User: The target is the cyclic nucleotide-binding domain protein from Acidithiobacillus.

Target sequence: MPGIDHIEIAQFLKQHHLAQSLTISEIQTLAEYVTHAQFHLDQVIAEWGSLGEALFFCVKGEMAIVHHTADGDEVEVVRVHDGEMAGEMSFFDRQPRSARIIAKSEDTQVLVLTRARYQRLKVEKPYITVNILEQAIISLDHLFRNLSQGYTDFSTYIYGKGKR

Starting minibinder: MPVKYLEKLKFAIFKIHKGNYTEEDVELVQRFSESLIKALKEIQKDLKKYGKKDPKLEKKIKKLIKKAKKLSN

This is the structural model for those sequences.
């Protein structure tokens, strides 16, 4: 049989944070909706113009989100290890980004959930899609808290309340 | 909340704030929060439309919407 099968994908999913609140049956179902991809160090997982059409779950190694600054430079913003997810911001707001995803380990393995398959999963197994959204909200919560700590007036800057 | 995951986000974001923070980053956080709220409301609509009553899931969806609204407002 060609490629990796759903049983092996389910085994990768069991190790991911997304699976912590899923039953074995739900993990097996989710495995039918994702595809597996393998990357080598510094390979592009998602290019600038294609980011936002899938969710990426790191299941071995690590990857990085690289942003394009206003000055035209590239900067690594987030390192994403096995058990973590990437691409959720662009996926849910449906906007292309000045960002891409790069493999950062010699053997980087990723599960990919396309938008079309996410939409089917949302109707057929809404509990699984709510768990995906919960992980995205956890990422948002961490982003906001870290920005507030490293930039004391972040909420003021965003909401226009003036500098402290 | 996983401490390991939080530490990595904190370090990456700290690096952005030291010289690479942009207006795009601000807009991204606001838009992301609103998009998550919209996605959760779509699931609520689907549950009602298809008659899939699940009080535990509905309660979880409401909690997540409230959390996302608090972060964006």
């Amino acid at each position: 049989m060609p490629g990796i099968d759903h049983i092996e994908i389910a085994q990768f999913l069991k190790q991911h944070h997304l699976a912590q609140s899923l039953t074995i049956s739900e993990i097996q179902t989710l495995a039918e909706y994702v595809t597996h991809a393998q990357f080598h160090l510094d390979q592009v997982i998602a290019e600038w113009g294609s980011l936002g059409e899938a969710l990426f779950f790191c299941v071995k190694g690590e990857m990085a989100i690289v942003h394009h600054t206003a000055d035209g430079d590239e900067v690594e913003v987030v390192r994403v290890h096995d058990g973590e997810m990437a691409g959720e911001m662009s996926f849910f707001d449906r906007q292309p980004r000045s960002a891409r995803i790069i493999a950062k380990s010699e053997d980087t393995q990723v599960l990919v959930l396309t938008r079309a398959r996410y939409q089917r999963l949302k109707v057929e197994k809404p509990y699984i899609t709510v768990n995906i959204l919960e992980q995205a909200i956890i990422s948002l919560d961490h982003l906001f808290r870290n920005l507030s700590q490293g930039y004391t007036d972040f909420s003021t800057y965003i909401y226009g309340k003036g500098k402290r | 909340m996983p401490v390991k995951y939080l530490e990595k986000l904190k370090f990456a974001i700290f690096k952005i704030h030291k010289g690479n923070y942009t207006e795009e980053d601000v807009e991204l956080v606001q838009r992301f929060s609103e998009s998550l709220i919209k996605a959760l409301k779509e699931i609520q609509k689907d549950l009602k439309k298809y008659g899939k009553k699940d009080p535990k899931l509905e309660k979880k969806i409401k909690k997540l919407i409230k959390k996302a609204k608090k972060l964006s407002n």

All structures and outcomes here are computed predictions, not measurements. What do the binder edits Leu6Ile, Leu64Phe and Ser72Val do together?

Model: They are predicted to be harmful, so the starting design remains the incumbent. Positions 6 and 72 have no stable contact before or after. In helix 3, Phe64 keeps leucine's contacts with target Glu134 and Ile137 and adds Val130, but binder Lys60 loses its salt bridge to Glu134. The larger ring may disturb that pairing, though no edit can be blamed individually.

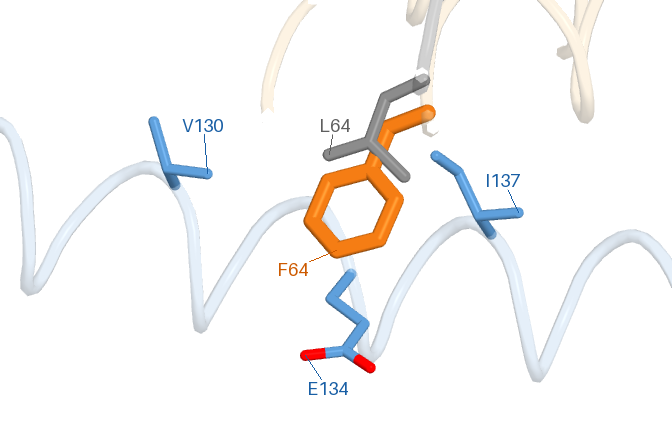
Leu64Phe beside target Val130, Glu134 and Ile137, with the old side chain gray, the new one orange and target residues blue. Dashes in these pictures mark polar contacts in a single prediction; the text follows the consensus of the predictions, so the two can differ.

User: What about Ile13His?

Model: Predicted affinity rises, and this variant becomes the incumbent. Ile13, in helix 1, lies against target Leu143 and Leu147, whereas the more polar histidine finds no steady partner. The binder shifts on the target, but the contacts do not explain the gain.

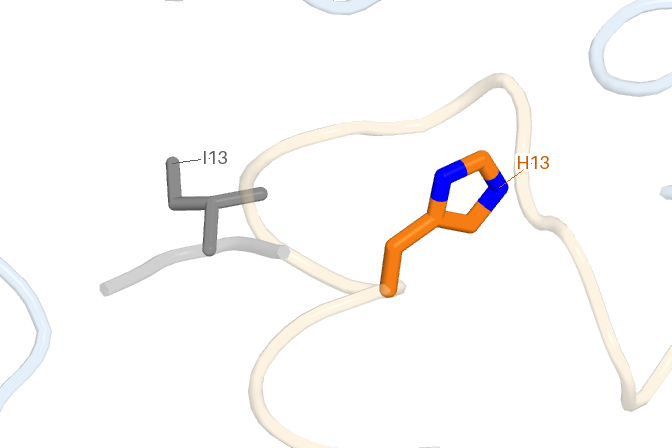
Ile13His, with the old binder overlaid on the new pose and no target residue near enough to draw.

User: How does Ile43Arg fare?

Model: It is expected to hurt badly and is dropped. Ile43, in helix 2, sits against target Lys122, Thr129 and Val130. Arginine loses Thr129 and brings a positive charge close to Lys122. Binder Asp46 loses its salt bridge to that lysine, while binder Ser35 and Ala39 lose interactions with target Phe92. Repulsion at a largely nonpolar patch probably unsettles the helix.

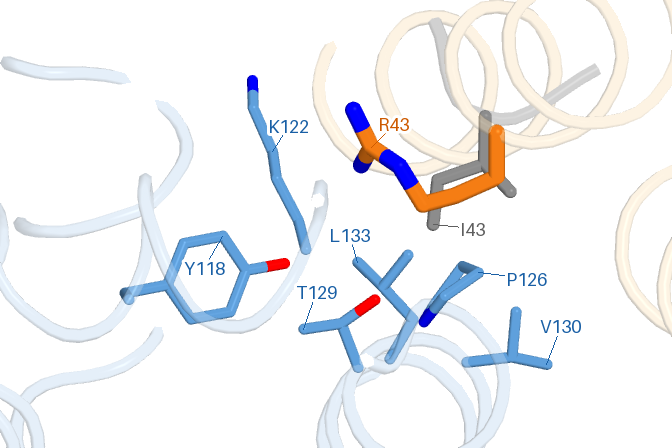
Ile43Arg among target Tyr118, Lys122, Pro126, Thr129, Val130 and Leu133.

User: And Lys10Ala, Leu57Phe and Leu64Phe together?

Model: This variant is much less likely to bind, by the model, so the incumbent stands. The binder adopts a different pose, with position 10 newly touching target Phe154. Phe57 trades target Pro126, Tyr127 and Val130 for Glu134, while Phe64 moves from Glu134 and Ile137 to Leu140, Asp141 and Phe144. The rings may be too bulky for helix 3's original seat, although neither is tested alone.

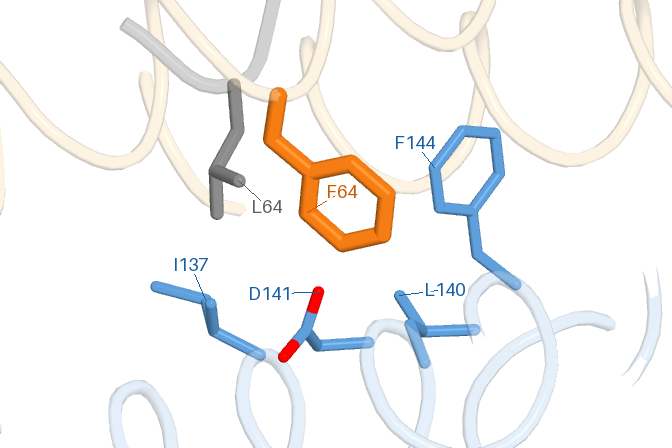
Leu64Phe near target Ile137, Leu140, Asp141 and Phe144, with the old binder overlaid on the new pose.

User: What does Lys10Ser do?

Model: Predicted affinity holds about level, and the edit is not kept. Lys10, in helix 1, has no stable contact, and the small serine only grazes target Val77 and Val78. Binder His13 and Ile16 reach target Leu143 and Leu147 respectively, but helix 2 loses interactions with target Gln95 and Phe92, which may offset that.

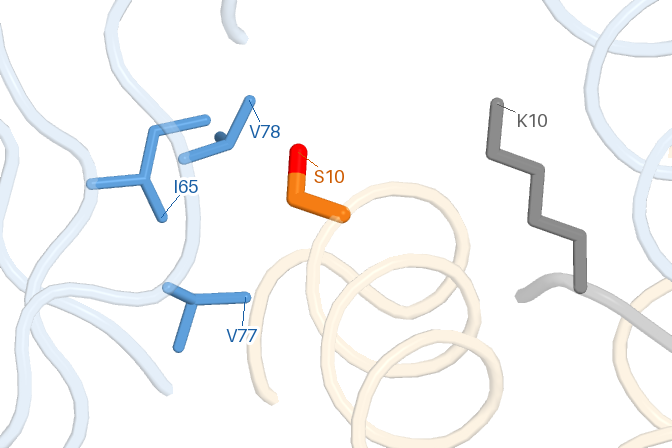
Lys10Ser near target Ile65, Val77 and Val78, with the old binder overlaid on the new pose.

User: What happens with Leu28Arg, Ile43Trp and Ile61Leu?

Model: The set is predicted to be harmless but no improvement, so the incumbent stays. In helix 2, Arg28 gives up target Arg97 for contact with Met89, a salt bridge to Asp93 and hydrogen bonds to Ser98 and the Pro96 backbone. Trp43 keeps isoleucine's partners and adds target Pro126 and Leu133. However, Leu61 in helix 3 now only brushes target Val130, and binder Ala39 leaves Phe92 and Leu133. Position 43 seems able to accept uncharged bulk, at least in this combination.

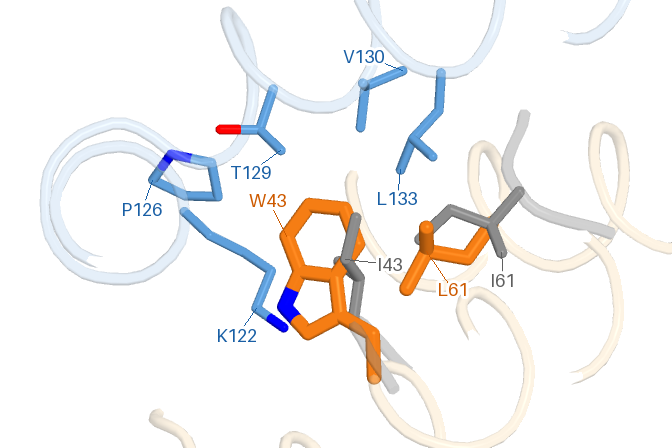
Ile43Trp and Ile61Leu beside target Lys122, Pro126, Thr129, Val130 and Leu133.

User: How about Met1Thr, Arg31His and Leu36Val?

Model: Predicted affinity falls sharply, and none is carried forward. Position 1 makes no lasting contact either way, and position 31 exchanges target Gln95 for Asp93. Leu36, in the middle of helix 2, spans target Phe92, Ala136, Ile137 and Leu140, but the shorter valine reaches only Ile137. An underfilled hydrophobic patch is a plausible cause, though the edits are not separated.

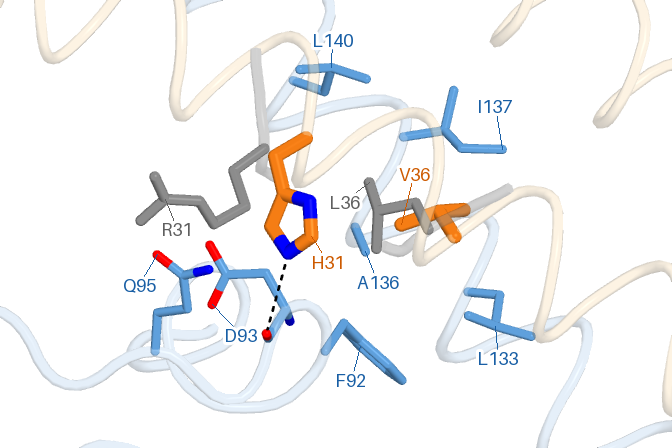
Leu36Val and Arg31His with target Phe92, Asp93, Gln95, Leu133, Ala136, Ile137 and Leu140.

User: What is the result of Ile43Lys?

Model: It is predicted to be very harmful and is discarded. The model cannot place this variant with confidence, so nothing can be said about what replaces isoleucine's contacts with target Lys122, Thr129 and Val130. Taken with the arginine variant, it suggests that a positive charge is unwelcome here.

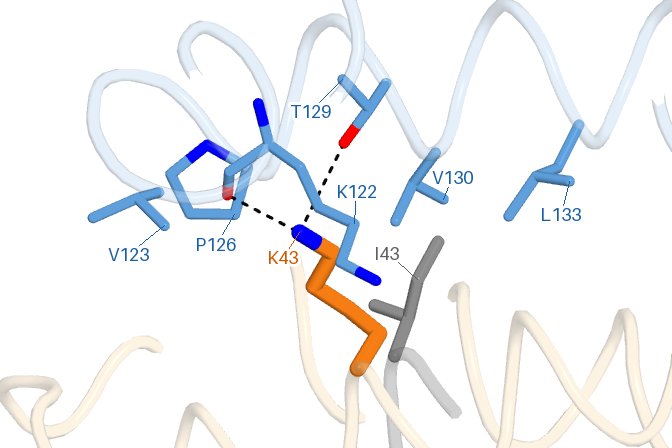
Ile43Lys with target Lys122, Val123, Pro126, Thr129, Val130 and Leu133.

User: And Asn20Gln, Asp46Val and Leu71Arg?

Model: They are expected to hurt a great deal, leaving the incumbent in place. The binder takes up another pose, with loop position 20 still out of contact. Val46 touches target Lys122 and Val130 but cannot form aspartate's salt bridge. Near the end of helix 3, Arg71 loses leucine's hold on target Leu140, Asp141 and Phe144. Losing the charge pair, the hydrophobic anchor or both could account for the result.

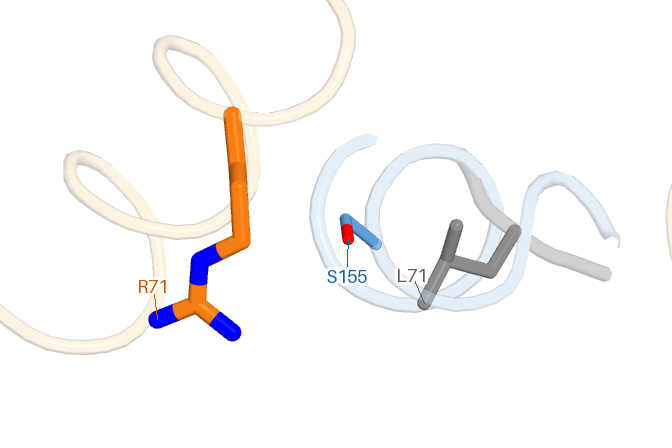
Leu71Arg near target Ser155, with the old binder overlaid on the new pose.

User: What do Leu6Glu, Glu7Pro and Asn20Asp do?

Model: Together they are predicted to be helpful, and all three join His13 in the new incumbent. None of these positions has a steady target contact before or after. As the pose shifts, binder Tyr21 gains target Tyr151, while binder Leu28 leaves target Arg97 and binder Ser35 loses its hydrogen bond to the Phe92 backbone. Proline often suits the start of a helix and might steady helix 1, but the contacts give no clear explanation and no single edit earns the credit.

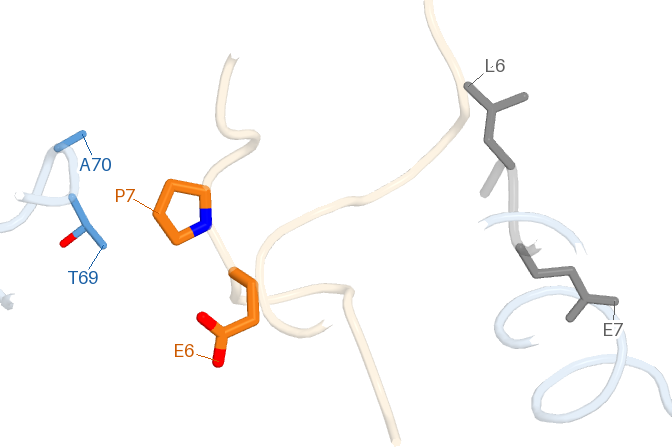
Glu7Pro and Leu6Glu near target Thr69 and Ala70, with the old binder overlaid on the new pose.

User: Does Met1Glu change anything?

Model: It is predicted to be neutral and is not adopted. Neither residue at the binder's N-terminus holds a stable contact. Elsewhere, binder Arg31 gains a salt bridge to target Asp93 but also approaches the positive Arg97, and these effects may cancel.

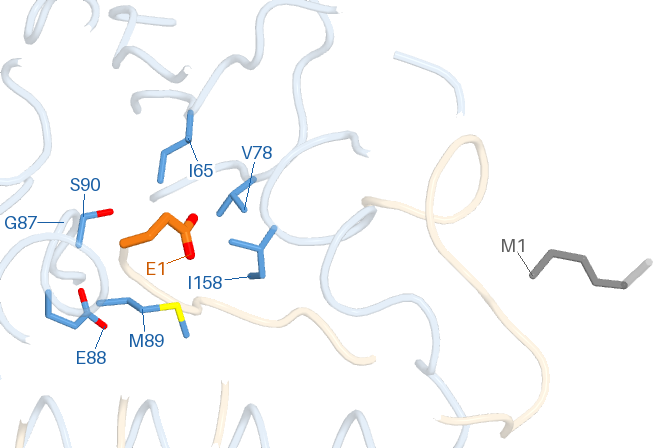
Met1Glu with target Ile65, Val78, Gly87, Glu88, Met89, Ser90 and Ile158, the old binder overlaid on the new pose.

User: What about Tyr21Val?

Model: The variant is about as likely to bind, by the model, so tyrosine stays. From the loop after helix 1, both residues touch target Leu147 and Tyr151. A small hydrophobic side chain apparently serves as well as the ring.

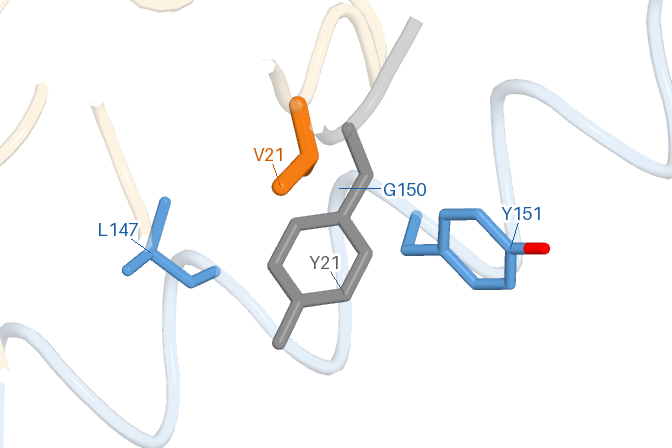
Tyr21Val beside target Leu147, Gly150 and Tyr151.

User: And Met1Gln?

Model: Predicted affinity is essentially unchanged, as is the incumbent. Glutamine, like methionine, finds no lasting partner, which fits a loose N-terminus in this design.

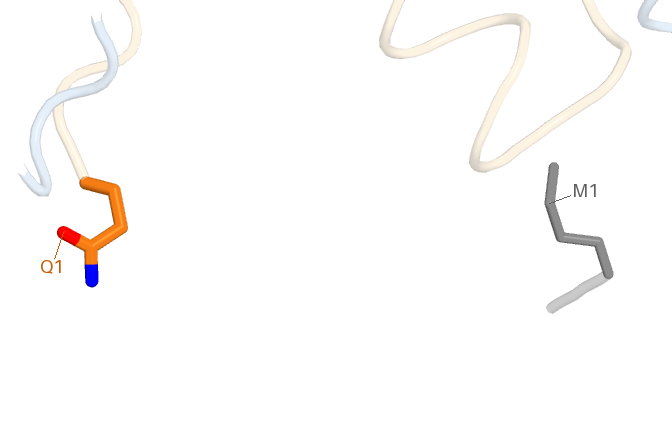
Met1Gln, with the old binder overlaid on the new pose and no target residue within drawing range.

User: How does Phe14Lys turn out?

Model: It is predicted to be harmless, with no gain that would justify keeping it. Phe14, in helix 1, rests on target Val77, while lysine has no steady contact. That hydrophobic contact seems to contribute little in this incumbent.

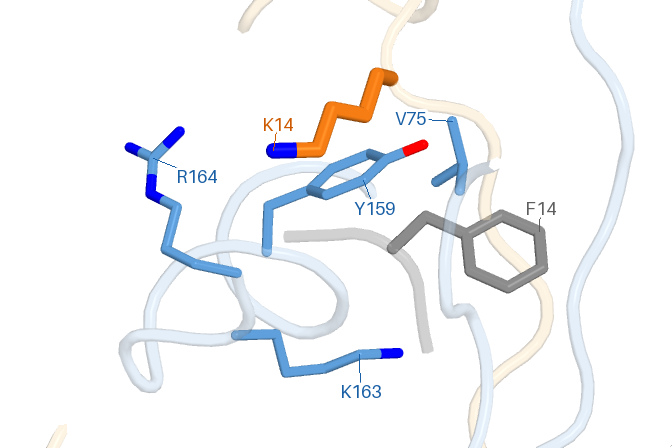
Phe14Lys with target Val75, Tyr159, Lys163 and Arg164, the old binder overlaid on the new pose.

User: What comes of Ser33Ile?

Model: It is expected neither to help nor to hurt, so serine remains. Both residues touch target Leu140 from helix 2. Isoleucine looks the better chemical match, and binder Ala68 gains target Ile137, but binder Tyr21, Val29 and Leu36 each lose a contact. The extra bulk may simply redistribute the packing.

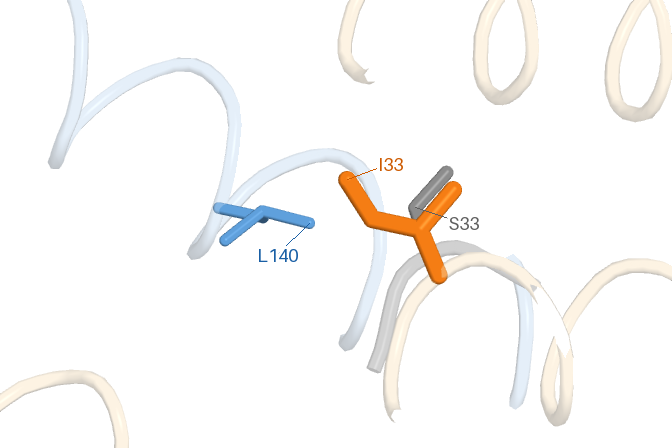
Ser33Ile next to target Leu140.

User: And Leu36Met?

Model: Predicted affinity falls, so Leu36 is retained. Methionine keeps target Phe92, Ala136 and Ile137 and trades Leu140 for Leu133. Binder Ser35 regains its hydrogen bond to Phe92, but binder Leu28 loses target Met89 and binder Ala39 loses Phe92. Considering the valine variant too, this site may need leucine's particular length and branching as well as its hydrophobicity.

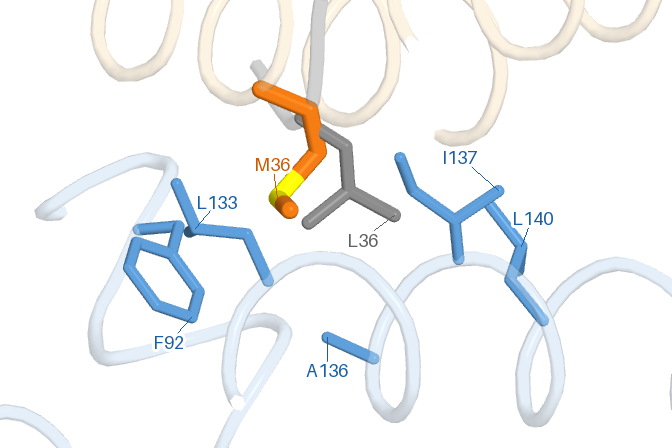
Leu36Met among target Phe92, Leu133, Ala136, Ile137 and Leu140.

User: What does His13Ile do?

Model: It is expected to help, and this variant becomes the incumbent. In the current background, His13 touches target Asn146, whereas isoleucine settles against the hydrophobic Leu143 and Phe144. The pose shifts and the binder's N-terminus engages: Pro2 forms a backbone hydrogen bond with target Met85, and Val3 lies against Met85 and Glu88. This reverses the earlier Ile13His edit, so the preference at position 13 appears to depend on the edits at 6, 7 and 20 made in between.

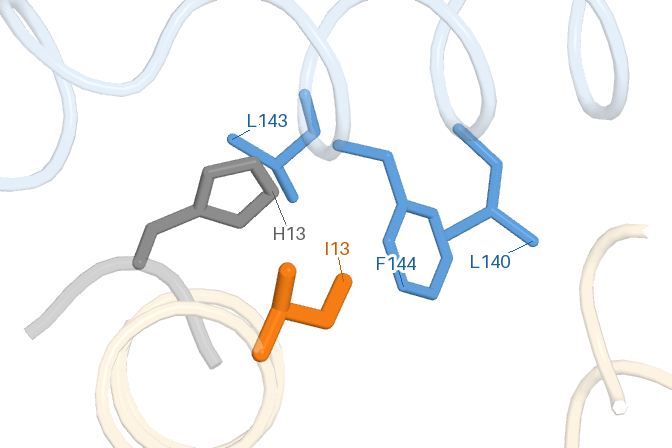
His13Ile beside target Leu140, Leu143 and Phe144, with the old binder overlaid on the new pose.

User: What about Lys15Leu?

Model: It is predicted to be harmful and is not kept. Lys15, in helix 1, lies against target Phe154, and leucine makes no stable contact. Binder Pro2 also loses its hydrogen bond to target Met85, and binder Lys8 leaves target Ser98. Lysine's longer chain may reach the ring and help hold this end of the binder in place.

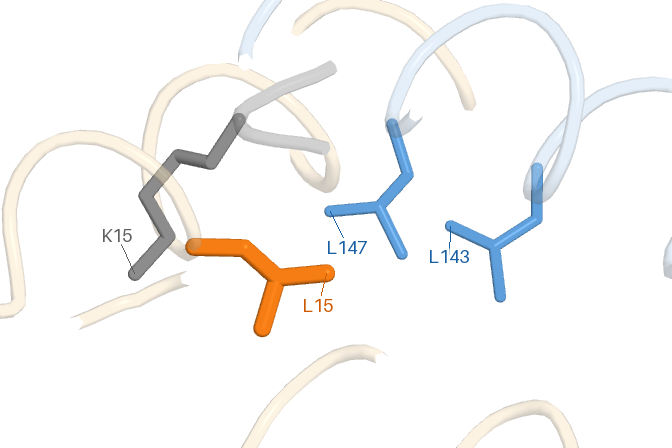
Lys15Leu near target Leu143 and Leu147, with the old binder overlaid on the new pose.

User: Which design is best overall, and what does this target want?

Model: The best carries Leu6Glu, Glu7Pro and Asn20Asp, with isoleucine restored at position 13. It is far more likely to bind than the start, by the model, and its interface is predicted with confidence.

Final sequence: MPVKYEPKLKFAIFKIHKGDYTEEDVELVQRFSESLIKALKEIQKDLKKYGKKDPKLEKKIKKLIKKAKKLSN

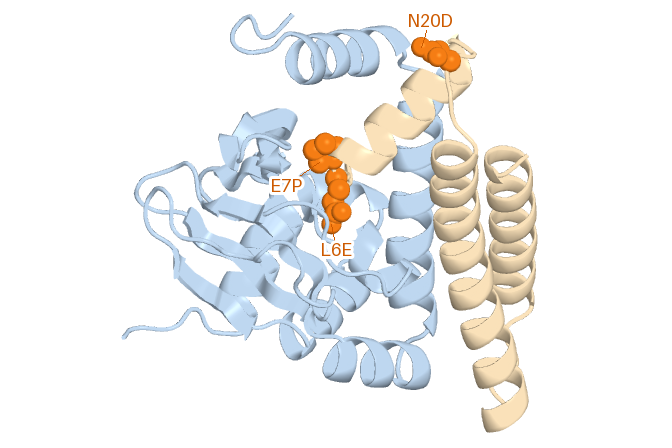
The whole final complex, with the target pale blue, the binder pale orange and side chains that differ from the start as orange spheres.

The predictions favor a hydrophobic face on helices 2 and 3. Binder Phe32 covers target Met89 and Leu140, Leu36 fits against Phe92, Ala136 and Ile137, and Ile43 meets Thr129 and Val130. Position 36 does best with leucine, and position 43 wants an uncharged, hydrophobic side chain. Binder Leu57, Leu64 and Leu71 extend this face from target Pro126 to Phe144. Salt bridges border it, joining binder Asp46, Lys60 and Lys67 to target Lys122, Glu134 and Asp141 respectively.

They also favor an engaged N-terminus and helix 1. In the final design, binder Pro2 and Lys4 make backbone hydrogen bonds with target Met85, and binder Glu6 hydrogen-bonds to target Ser90 and Ser98. With Glu6, Pro7 and Asp20 present, position 13 prefers isoleucine against target Leu143 and Phe144, and position 15 prefers lysine to leucine beside target Phe154.

The predictions argue against a positive charge at position 43, methionine at 36 and leucine at 15. Valine at 36 or 46, phenylalanine at 57 or 64 and arginine at 71 are also suspect, though each appears only alongside other edits. Positions 1, 10, 14, 21 and 33 tolerate the single edits tried, but those results all precede the final pose, in which 1, 10 and 14 touch the target.